# Mutations in a minibinder against an EAL domain-containing protein

The target is an EAL domain-containing protein from Rhodocyclales.

Target sequence: MYLSGLIAHLRTLIADEALDFVFQPIFDLHRRDVLGYETLMRGPADSPLHTPEQLLRVARDAGLGLVLERLACRRALATFVAARLPGRLFINLSAAMIVDPATAAELQEMVKDAGLPPERLVIEHIHHGEDAADGLDAALRSLVAQGFGLAFDALGADGTAPQPDFVKLAPAHIRQIHSDAHHQQAVAAFVRQAGTLGVQVVAEGVEDSRELATLRALGCDCAQGYLLGRPAADPARQLSRSVAGILLGPLSPP

Starting minibinder: MAKKKLIETNYDLSKLELKKNATEVKLAALPNGEFIFRYKDPKTGKTTEITVSKDGVADVYEVEK

This is the structural model for those sequences.
């Protein structure tokens, strides 16, 4: 059956450690400098398990989700260091990975082996509107206590979760923001309130210079998207001259 | 799960200032482009929730406990 063939393919991929990574730059809009990189794993190019979605779906169906995520973390850290990439490394972890009791000690060993302090690793967890897993808040607090960074798609859910370092705004919040004054006001309020809590806002999916100019005027802290740099094995380490110019121009009045 | 009562429509978010008014702050930026701002109003002790549609329209609710 096709699924059983995919599972066998995944087991071979894991055994051979045949994962590659691309990195998408995240820029600090206030400093006009790179903040870090979001890690995106890749299977072999000609494989039916090339994309992260394909890999994660089959891994979950096979009960290999944690095995895959551990491999991906270790290899991503090694690749990041070998490429001498600056800033912080953002790695997406599932709730199952986060709540696993071995995870905190394993991540500490991985960053130590890579020669990095834990603060260089930012754990990104996207809820997708799902309820939190049992024990997630406690596990996240333990990771923070050990020096790891956190990035979420929501801030302060239920009041028991630890406060993240970053909150990410999905592309739906960013798309054509320059043309919608009411949405601009909503994003500005969100950015202002996140700032009072000491949380930086990262805009995703920025593809238009007008979107970036608007986000800067609204006080957004960081951004990523094709305008700023595409995911690549050798990603951008600095803003292009044209993009940097957008961040140096005069601000529009509110 | 709390029940909520609509208090105001088309709220002006520029007036929102949680720093002086709020404890138990919760902010959510939902994947569909909506926002939720929730906080405890120090004057009344009641929980306020502001929902913002993807078009930026803000409605204010009072949340029971």
């Amino acid at each position: 059956m096709y699924l059983s063939g995919l599972i066998a393919h995944l087991r071979t991929l894991i055994a051979d450690e045949a994962l590659d990574f691309v990195f998408q730059p995240i820029f600090d809009l206030h400093r006009r400098d790179v903040l870090g990189y979001e890690t995106l794993m890749r299977g072999p190019a000609d494989s039916p398990l090339h994309t992260p979605e394909q890999l994660l779906r089959v891994a979950r169906d096979a009960g290999l989700g944690l095995v895959l995520e551990r491999l991906a973390c270790r290899r991503a850290l090694a690749t990041f260091v070998a490429a001498r990439l600056p800033g912080r490394l953002f790695i997406n972890l599932s709730a199952a990975m986060i709540v696993d009791p071995a995870t905190a000690a394993e991540l500490q060993e991985m960053v130590k082996d890579a020669g990095l302090p834990p603060e260089r690793l930012v754990i990104e967890h996207i809820h997708h509107g799902e309820d939190a897993a049992d024990g997630l808040d406690a596990a996240l607090r333990s990771l923070v206590a050990q020096g790891f960074g956190l990035a979420f798609d929501a801030l302060g859910a239920d009041g028991t979760a630890p406060q993240p370092d970053f909150v990410k705004l999905a592309p739906a919040h960013i798309r054509q923001i320059h043309s919608d004054a009411h949405h601009q006001q909503a994003v500005a309020a969100f950015v202002r309130q996140a700032g009072t809590l000491g949380v930086q806002v990262v805009a995703e999916g920025v593809e238009d210079s007008r979107e970036l100019a608007t986000l800067r005027a609204l006080g957004c802290d960081c951004a990523q998207g094709y305008l700023l740099g595409r995911p690549a094995a050798d990603p951008a380490r600095q803003l292009s001259r044209s993009v940097a110019g957008i961040l140096l121009g005069p601000l529009s009045p509110p | 799960m709390a029940k909520k009562k609509l208090i105001e429509t088309n709220y002006d978010l520029s007036k929102l200032e949680l720093k002086k008014n709020a404890t138990e702050v919760k902010l959510a930026a939902l994947p569909n482009g909506e926002f939720i701002f929730r906080y405890k109003d120090p004057k009344t002790g009641k929980t306020t929730e502001i929902t913002v549609s993807k078009d930026g329209v803000a409605d204010v609710y009072e949340v029971e406990k």

All structures and binding effects here are model predictions, and experiments might show something different.

## L16I and L27F

With L16I and L27F, the design ranks lower than its parent, the starting minibinder. Loop residue 16 loses its backbone hydrogen bond to target Arg192. On strand 2, Phe27 keeps leucine's contacts with target Leu155, Phe190 and Gln193 and adds Ala194 and Leu197. The lost bond may outweigh the extra packing, or the ring may fit less well.

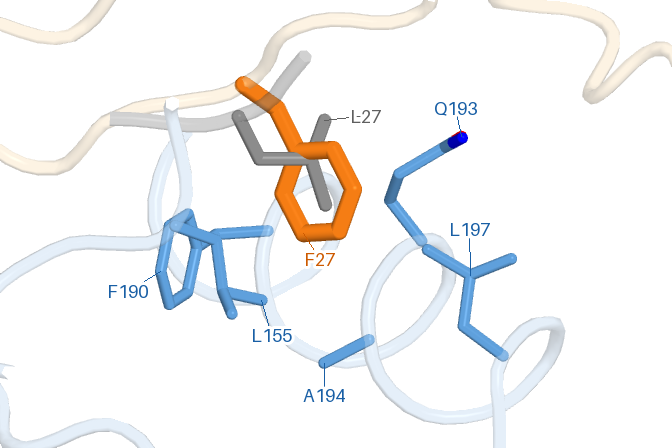
L27F is shown with the old side chain gray, the new one orange, and target Leu155, Phe190, Gln193, Ala194 and Leu197 blue. Each close-up shows one of several predicted models, with close polar atoms joined by dashes; the discussion ignores those that don't recur across predictions.

## L16M and V25I

The loop mutations L16M and V25I leave predicted binding about the same, and the parent is retained. Met16 trades the backbone bond to target Arg192 for packing against Ala189 and Gln193, possibly an even exchange. Ile25 rests against target Leu197 as valine does.

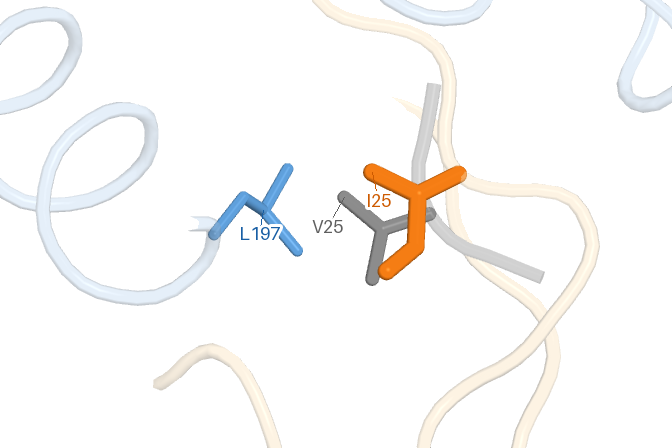
V25I is shown beside target Leu197.

## L18I and L30K

The design carrying L18I and L30K is expected to be a stronger binder and becomes the parent. Loop residue 18 still lies against target Gln193 but loses its backbone bond to it. On strand 2, Lys30 preserves the backbone bond to target His173, and Leu27 gains contact with target Leu197. Lysine may suit a position where leucine finds no packing partner, although the contacts do not clearly explain the gain.

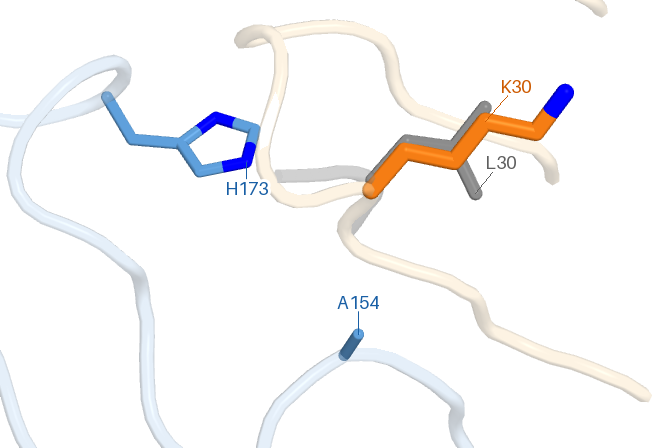
L30K appears with target Ala154 and His173.

## L27V and K54M

Combining L27V with K54M is predicted to impair binding. Binder Leu27 reaches target Phe190, Gln193, Ala194 and Leu197, whereas the shorter valine retains only Phe190. Binder Leu16 also loses its packing against Gln193. Loop residue 54 merely grazes target His183 in either form, so reduced hydrophobic coverage at position 27 is the likelier cause.

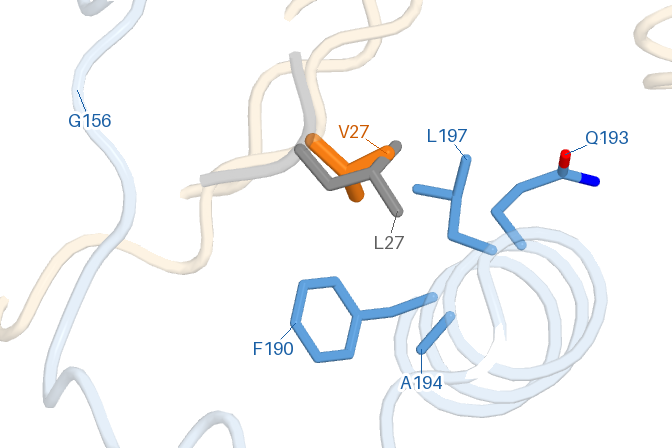
L27V is drawn with target Gly156, Phe190, Gln193, Ala194 and Leu197.

## L13Y and G33V

L13Y with G33V ranks far lower, and the complex cannot be modelled reliably. In the parent, loop residue Leu13 contacts target Ala186 and bonds through its backbone to Arg192, while the Gly33 backbone in strand 3 bonds to target His173. Tyrosine may be too bulky, or valine may disfavor a conformation open to glycine, but neither idea can be checked without a dependable structure.

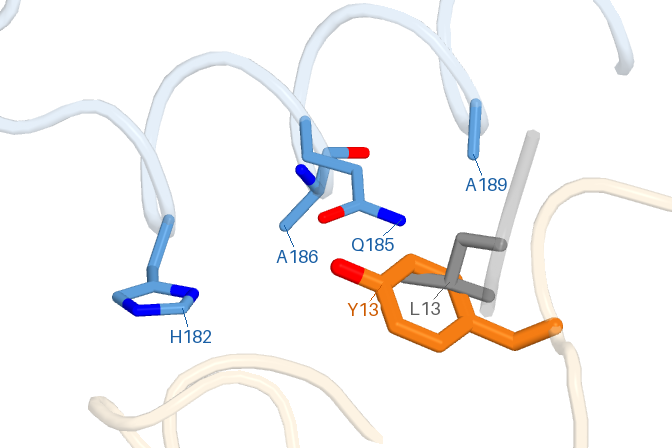
L13Y is shown with target His182, Gln185, Ala186 and Ala189.

## N32Q and F37W

After N32Q and F37W, the modelled interface deteriorates sharply. On strand 3, Trp37 meets target Ala189, Phe190 and Gln193 as phenylalanine does, and loop residue 32 still skims target Ala172. Binder Leu27 loses target Ala194, perhaps displaced by the larger ring, but these small changes hardly explain so large a drop.

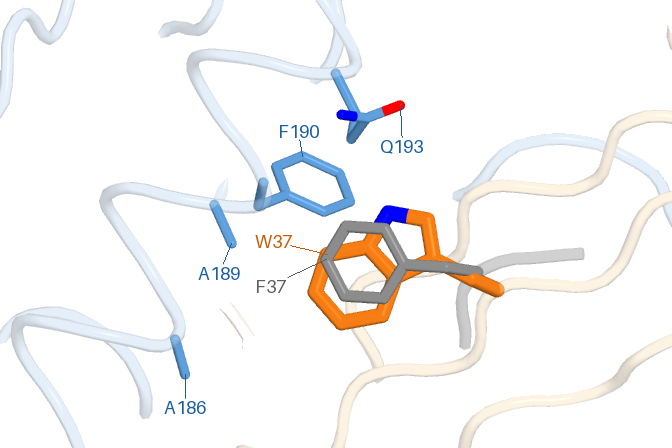
F37W appears with target Ala186, Ala189, Phe190 and Gln193.

## K20R and F37Q

K20R and F37Q together give what is expected to be a much weaker binder. Gln37 forms a hydrogen bond to target Gln193 but gives up the ring's packing against Ala189, Phe190 and Gln193. Loop residue 20 loses only a marginal contact with target Thr196. A polar amide probably covers this largely nonpolar helix face poorly.

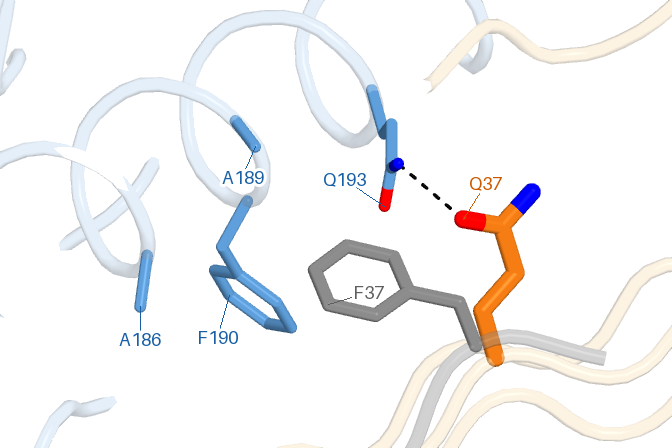
F37Q is drawn beside target Ala186, Ala189, Phe190 and Gln193.

## A29I and N32H

The design with A29I and N32H greatly underperforms in silico. On strand 2, Ile29 adds target Leu169 to alanine's contacts with His173 and Phe190. However, neighboring Lys30 loses its backbone bond to target His173, and His32 has no stable target contact. The branched isoleucine may push the strand away, or histidine may disturb the adjoining loop.

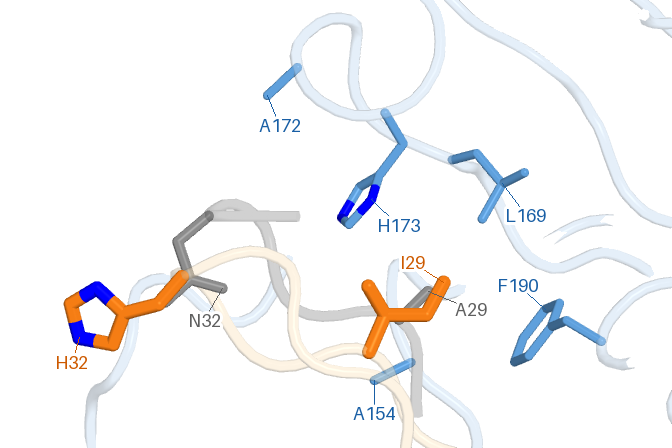
A29I and N32H are shown with target Ala154, Leu169, Ala172, His173 and Phe190.

## P31K and F35M

With P31K and F35M, the modelled interface improves, and both mutations are carried forward. On strand 3, Met35 gives up target Leu169 but keeps His173, Ala186, Val187 and Phe190. Loop residue 31 remains peripheral. Binder Val25 gains a backbone-to-backbone bond with target Ala157, while Leu16 and Leu27 lose packing against target Gln193 and Leu197, respectively. A flexible methionine, or release of the proline constraint, may let the strands settle more favorably.

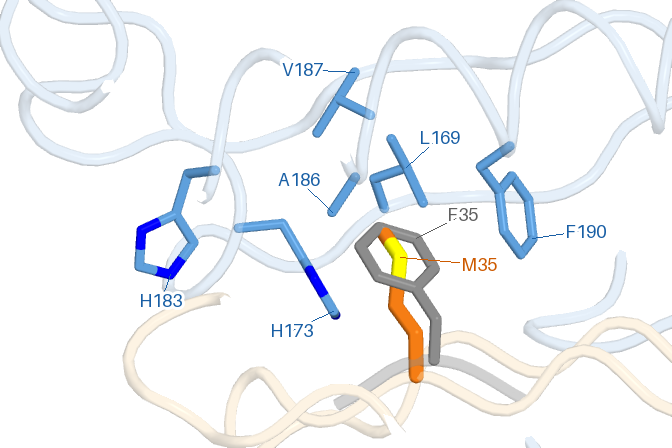
F35M appears with target Leu169, His173, His183, Ala186, Val187 and Phe190.

## K26T and K65N

K26T plus K65N ranks about level with the new parent and is not adopted. On strand 2, Thr26 replaces lysine's glancing contacts with a hydrogen bond to the target's Gly156 backbone and packing against Gly156 and Ala157. Binder Leu13 gains target Ala189, but Val25 loses its bond to target Ala157, which may offset these gains. Terminal residue 65 stays off the interface.

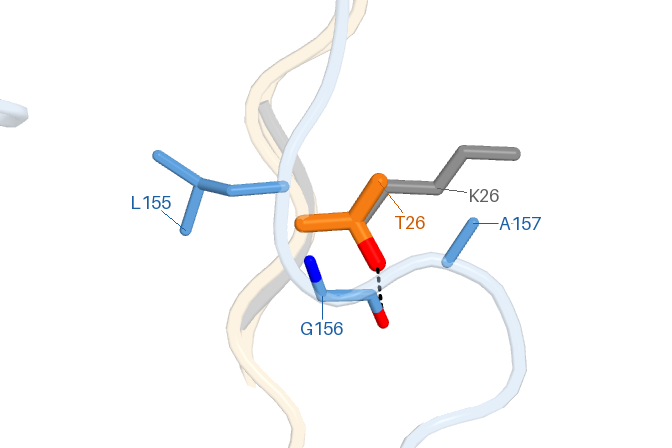
K26T is drawn with target Leu155, Gly156 and Ala157.

## N32I and E34S

Introducing N32I and E34S is predicted to impair binding severely. Before and after, loop residue 32 only brushes target Ala172, as strand 3 residue 34 does His173. Binder Val25 exchanges its backbone bond with target Ala157 for packing against Leu197. Direct contacts explain little here. Asparagine often favors turn conformations that isoleucine resists, so the effect may arise within the binder.

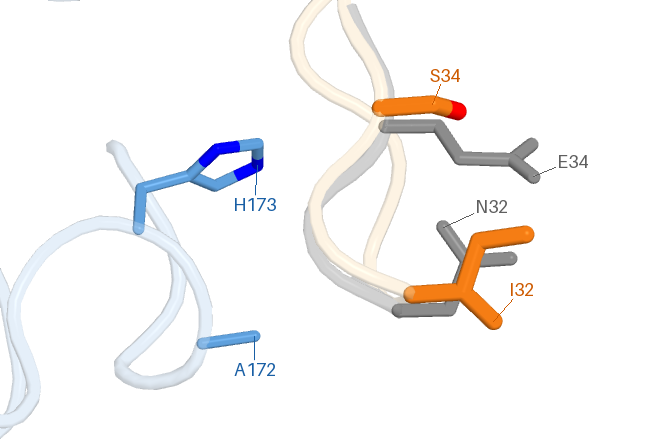
E34S and N32I are shown with target Ala172 and His173.

## M35L and D55Q

The M35L and D55Q design underperforms the parent in silico. Leu35 keeps target His173, Ala186 and Phe190 but misses Val187, suggesting that methionine's longer reach is useful. Loop residue 55 loses faint contacts with target Asp180 and His183. Elsewhere, binder Gly33 gains a backbone bond to target His173, and Leu13 loses packing against target Gln185.

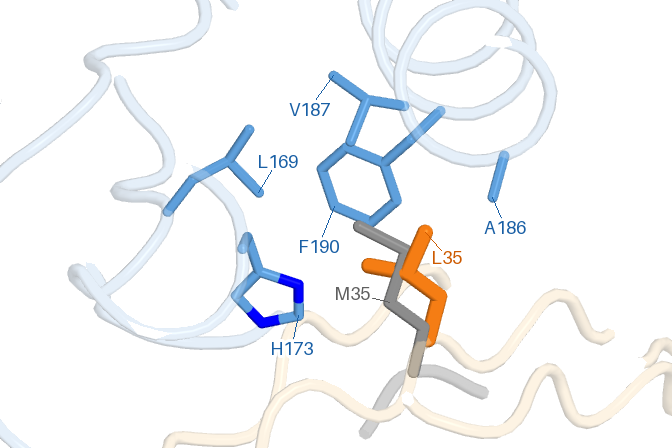
M35L appears with target Leu169, His173, Ala186, Val187 and Phe190.

## E24I and F37A

E24I paired with F37A is expected to yield a weaker binder. Ala37 makes none of the ring's contacts, and binder Leu16 loses its bond to target Arg192. Loop residue 24 moves from the edge of target Ala157 and Asp158 to lie against Gln193 and Leu197. Binder Ala28 and Tyr39 also gain target Ala154 and Gln193, respectively. This new packing may partly compensate for the missing ring.

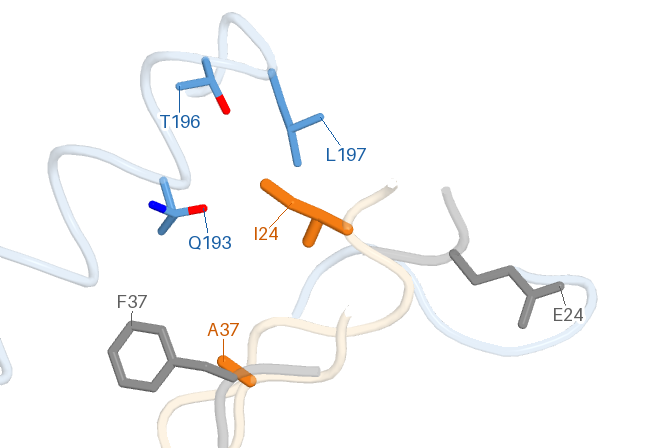
E24I and F37A are shown with target Gln193, Thr196 and Leu197, with the old binder overlaid on the new pose.

## I18L and E34S

The reversion I18L, combined with E34S, leaves the ranking essentially unchanged, so the parent stands. Leu18 contacts target Arg192 as well as Gln193, and Ser34 remains marginal. Gains nearby, including a backbone bond from binder Lys19 to target Gln193, may balance the loss of Leu16's bond to Arg192 and Phe37's contact with Gln193. The tolerance of E34S here points to N32I as the likelier cause of that earlier pair's decline.

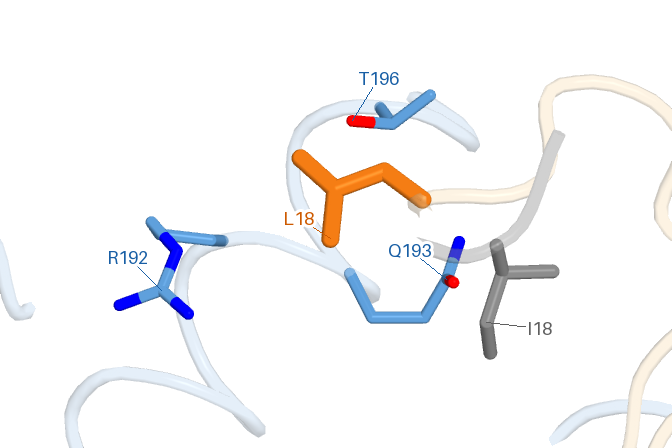
I18L is drawn with target Arg192, Gln193 and Thr196.

## M35F and F37L

With M35F and F37L, the design ranks far below the parent. Phe35 regains target Leu169, but Leu37 retains only target Gln193, losing Ala189 and Phe190. Binder Lys31 gains packing against target Ala170, while Leu13 loses target Gln185 and Val25 its bond to target Ala157. Reduced coverage at position 37 and the loss of methionine may both contribute.

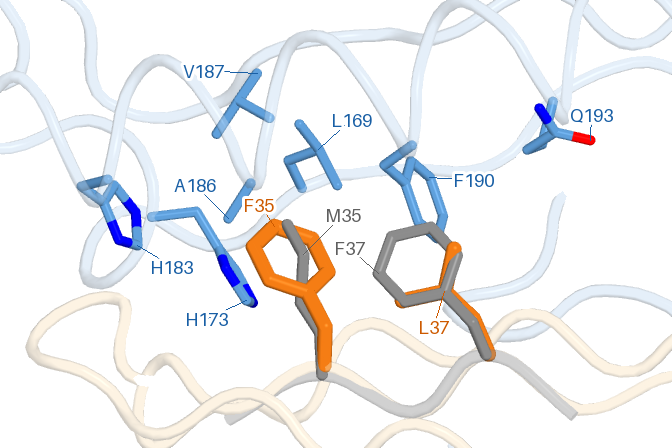
M35F and F37L appear with target residues including Leu169, His173, Phe190 and Gln193.

## L18I, L30K, P31K and F35M

The best design carries L18I, L30K, P31K and F35M. It ranks far higher than the starting minibinder, and its interface is predicted with confidence.

Final sequence: MAKKKLIETNYDLSKLEIKKNATEVKLAAKKNGEMIFRYKDPKTGKTTEITVSKDGVADVYEVEK

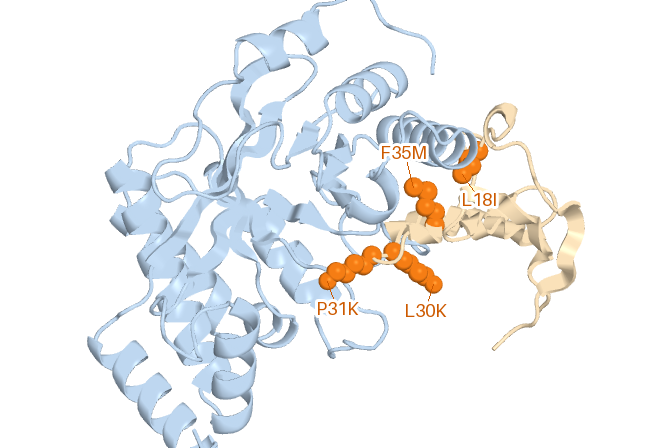
The whole final complex is shown with the target pale blue, the binder pale orange, and side chains that differ from the start as orange spheres.

The predictions favor a closely fitted hydrophobic cluster around target Phe190. The binder supplies leucine at 27, which also reaches target Leu155, a small alanine at 29, a flexible methionine at 35 that extends to target Val187, and phenylalanine at 37 across target Ala189 and Gln193. Around this cluster, the backbones of binder Val25, Leu27 and Ala29 pair with target Ala157, Leu155 and Asp153. Further backbone bonds link binder Lys30 to His173, Leu13 and Leu16 to Arg192, and Lys54 to His183, while binder Asp12 hydrogen-bonds to target Gln185. Lysines are accommodated at binder positions 30 and 31, and either isoleucine or leucine at 18.

The predictions disfavor designs that resize binder Leu27, enlarge Ala29, replace Phe37 or Asn32, put leucine at 35, or add bulk at 13 and 33 together. Because the mutations come in pairs, these individual preferences remain inferences. Overall, preserving the cluster and its surrounding backbone bonds appears to matter more than adding contacts.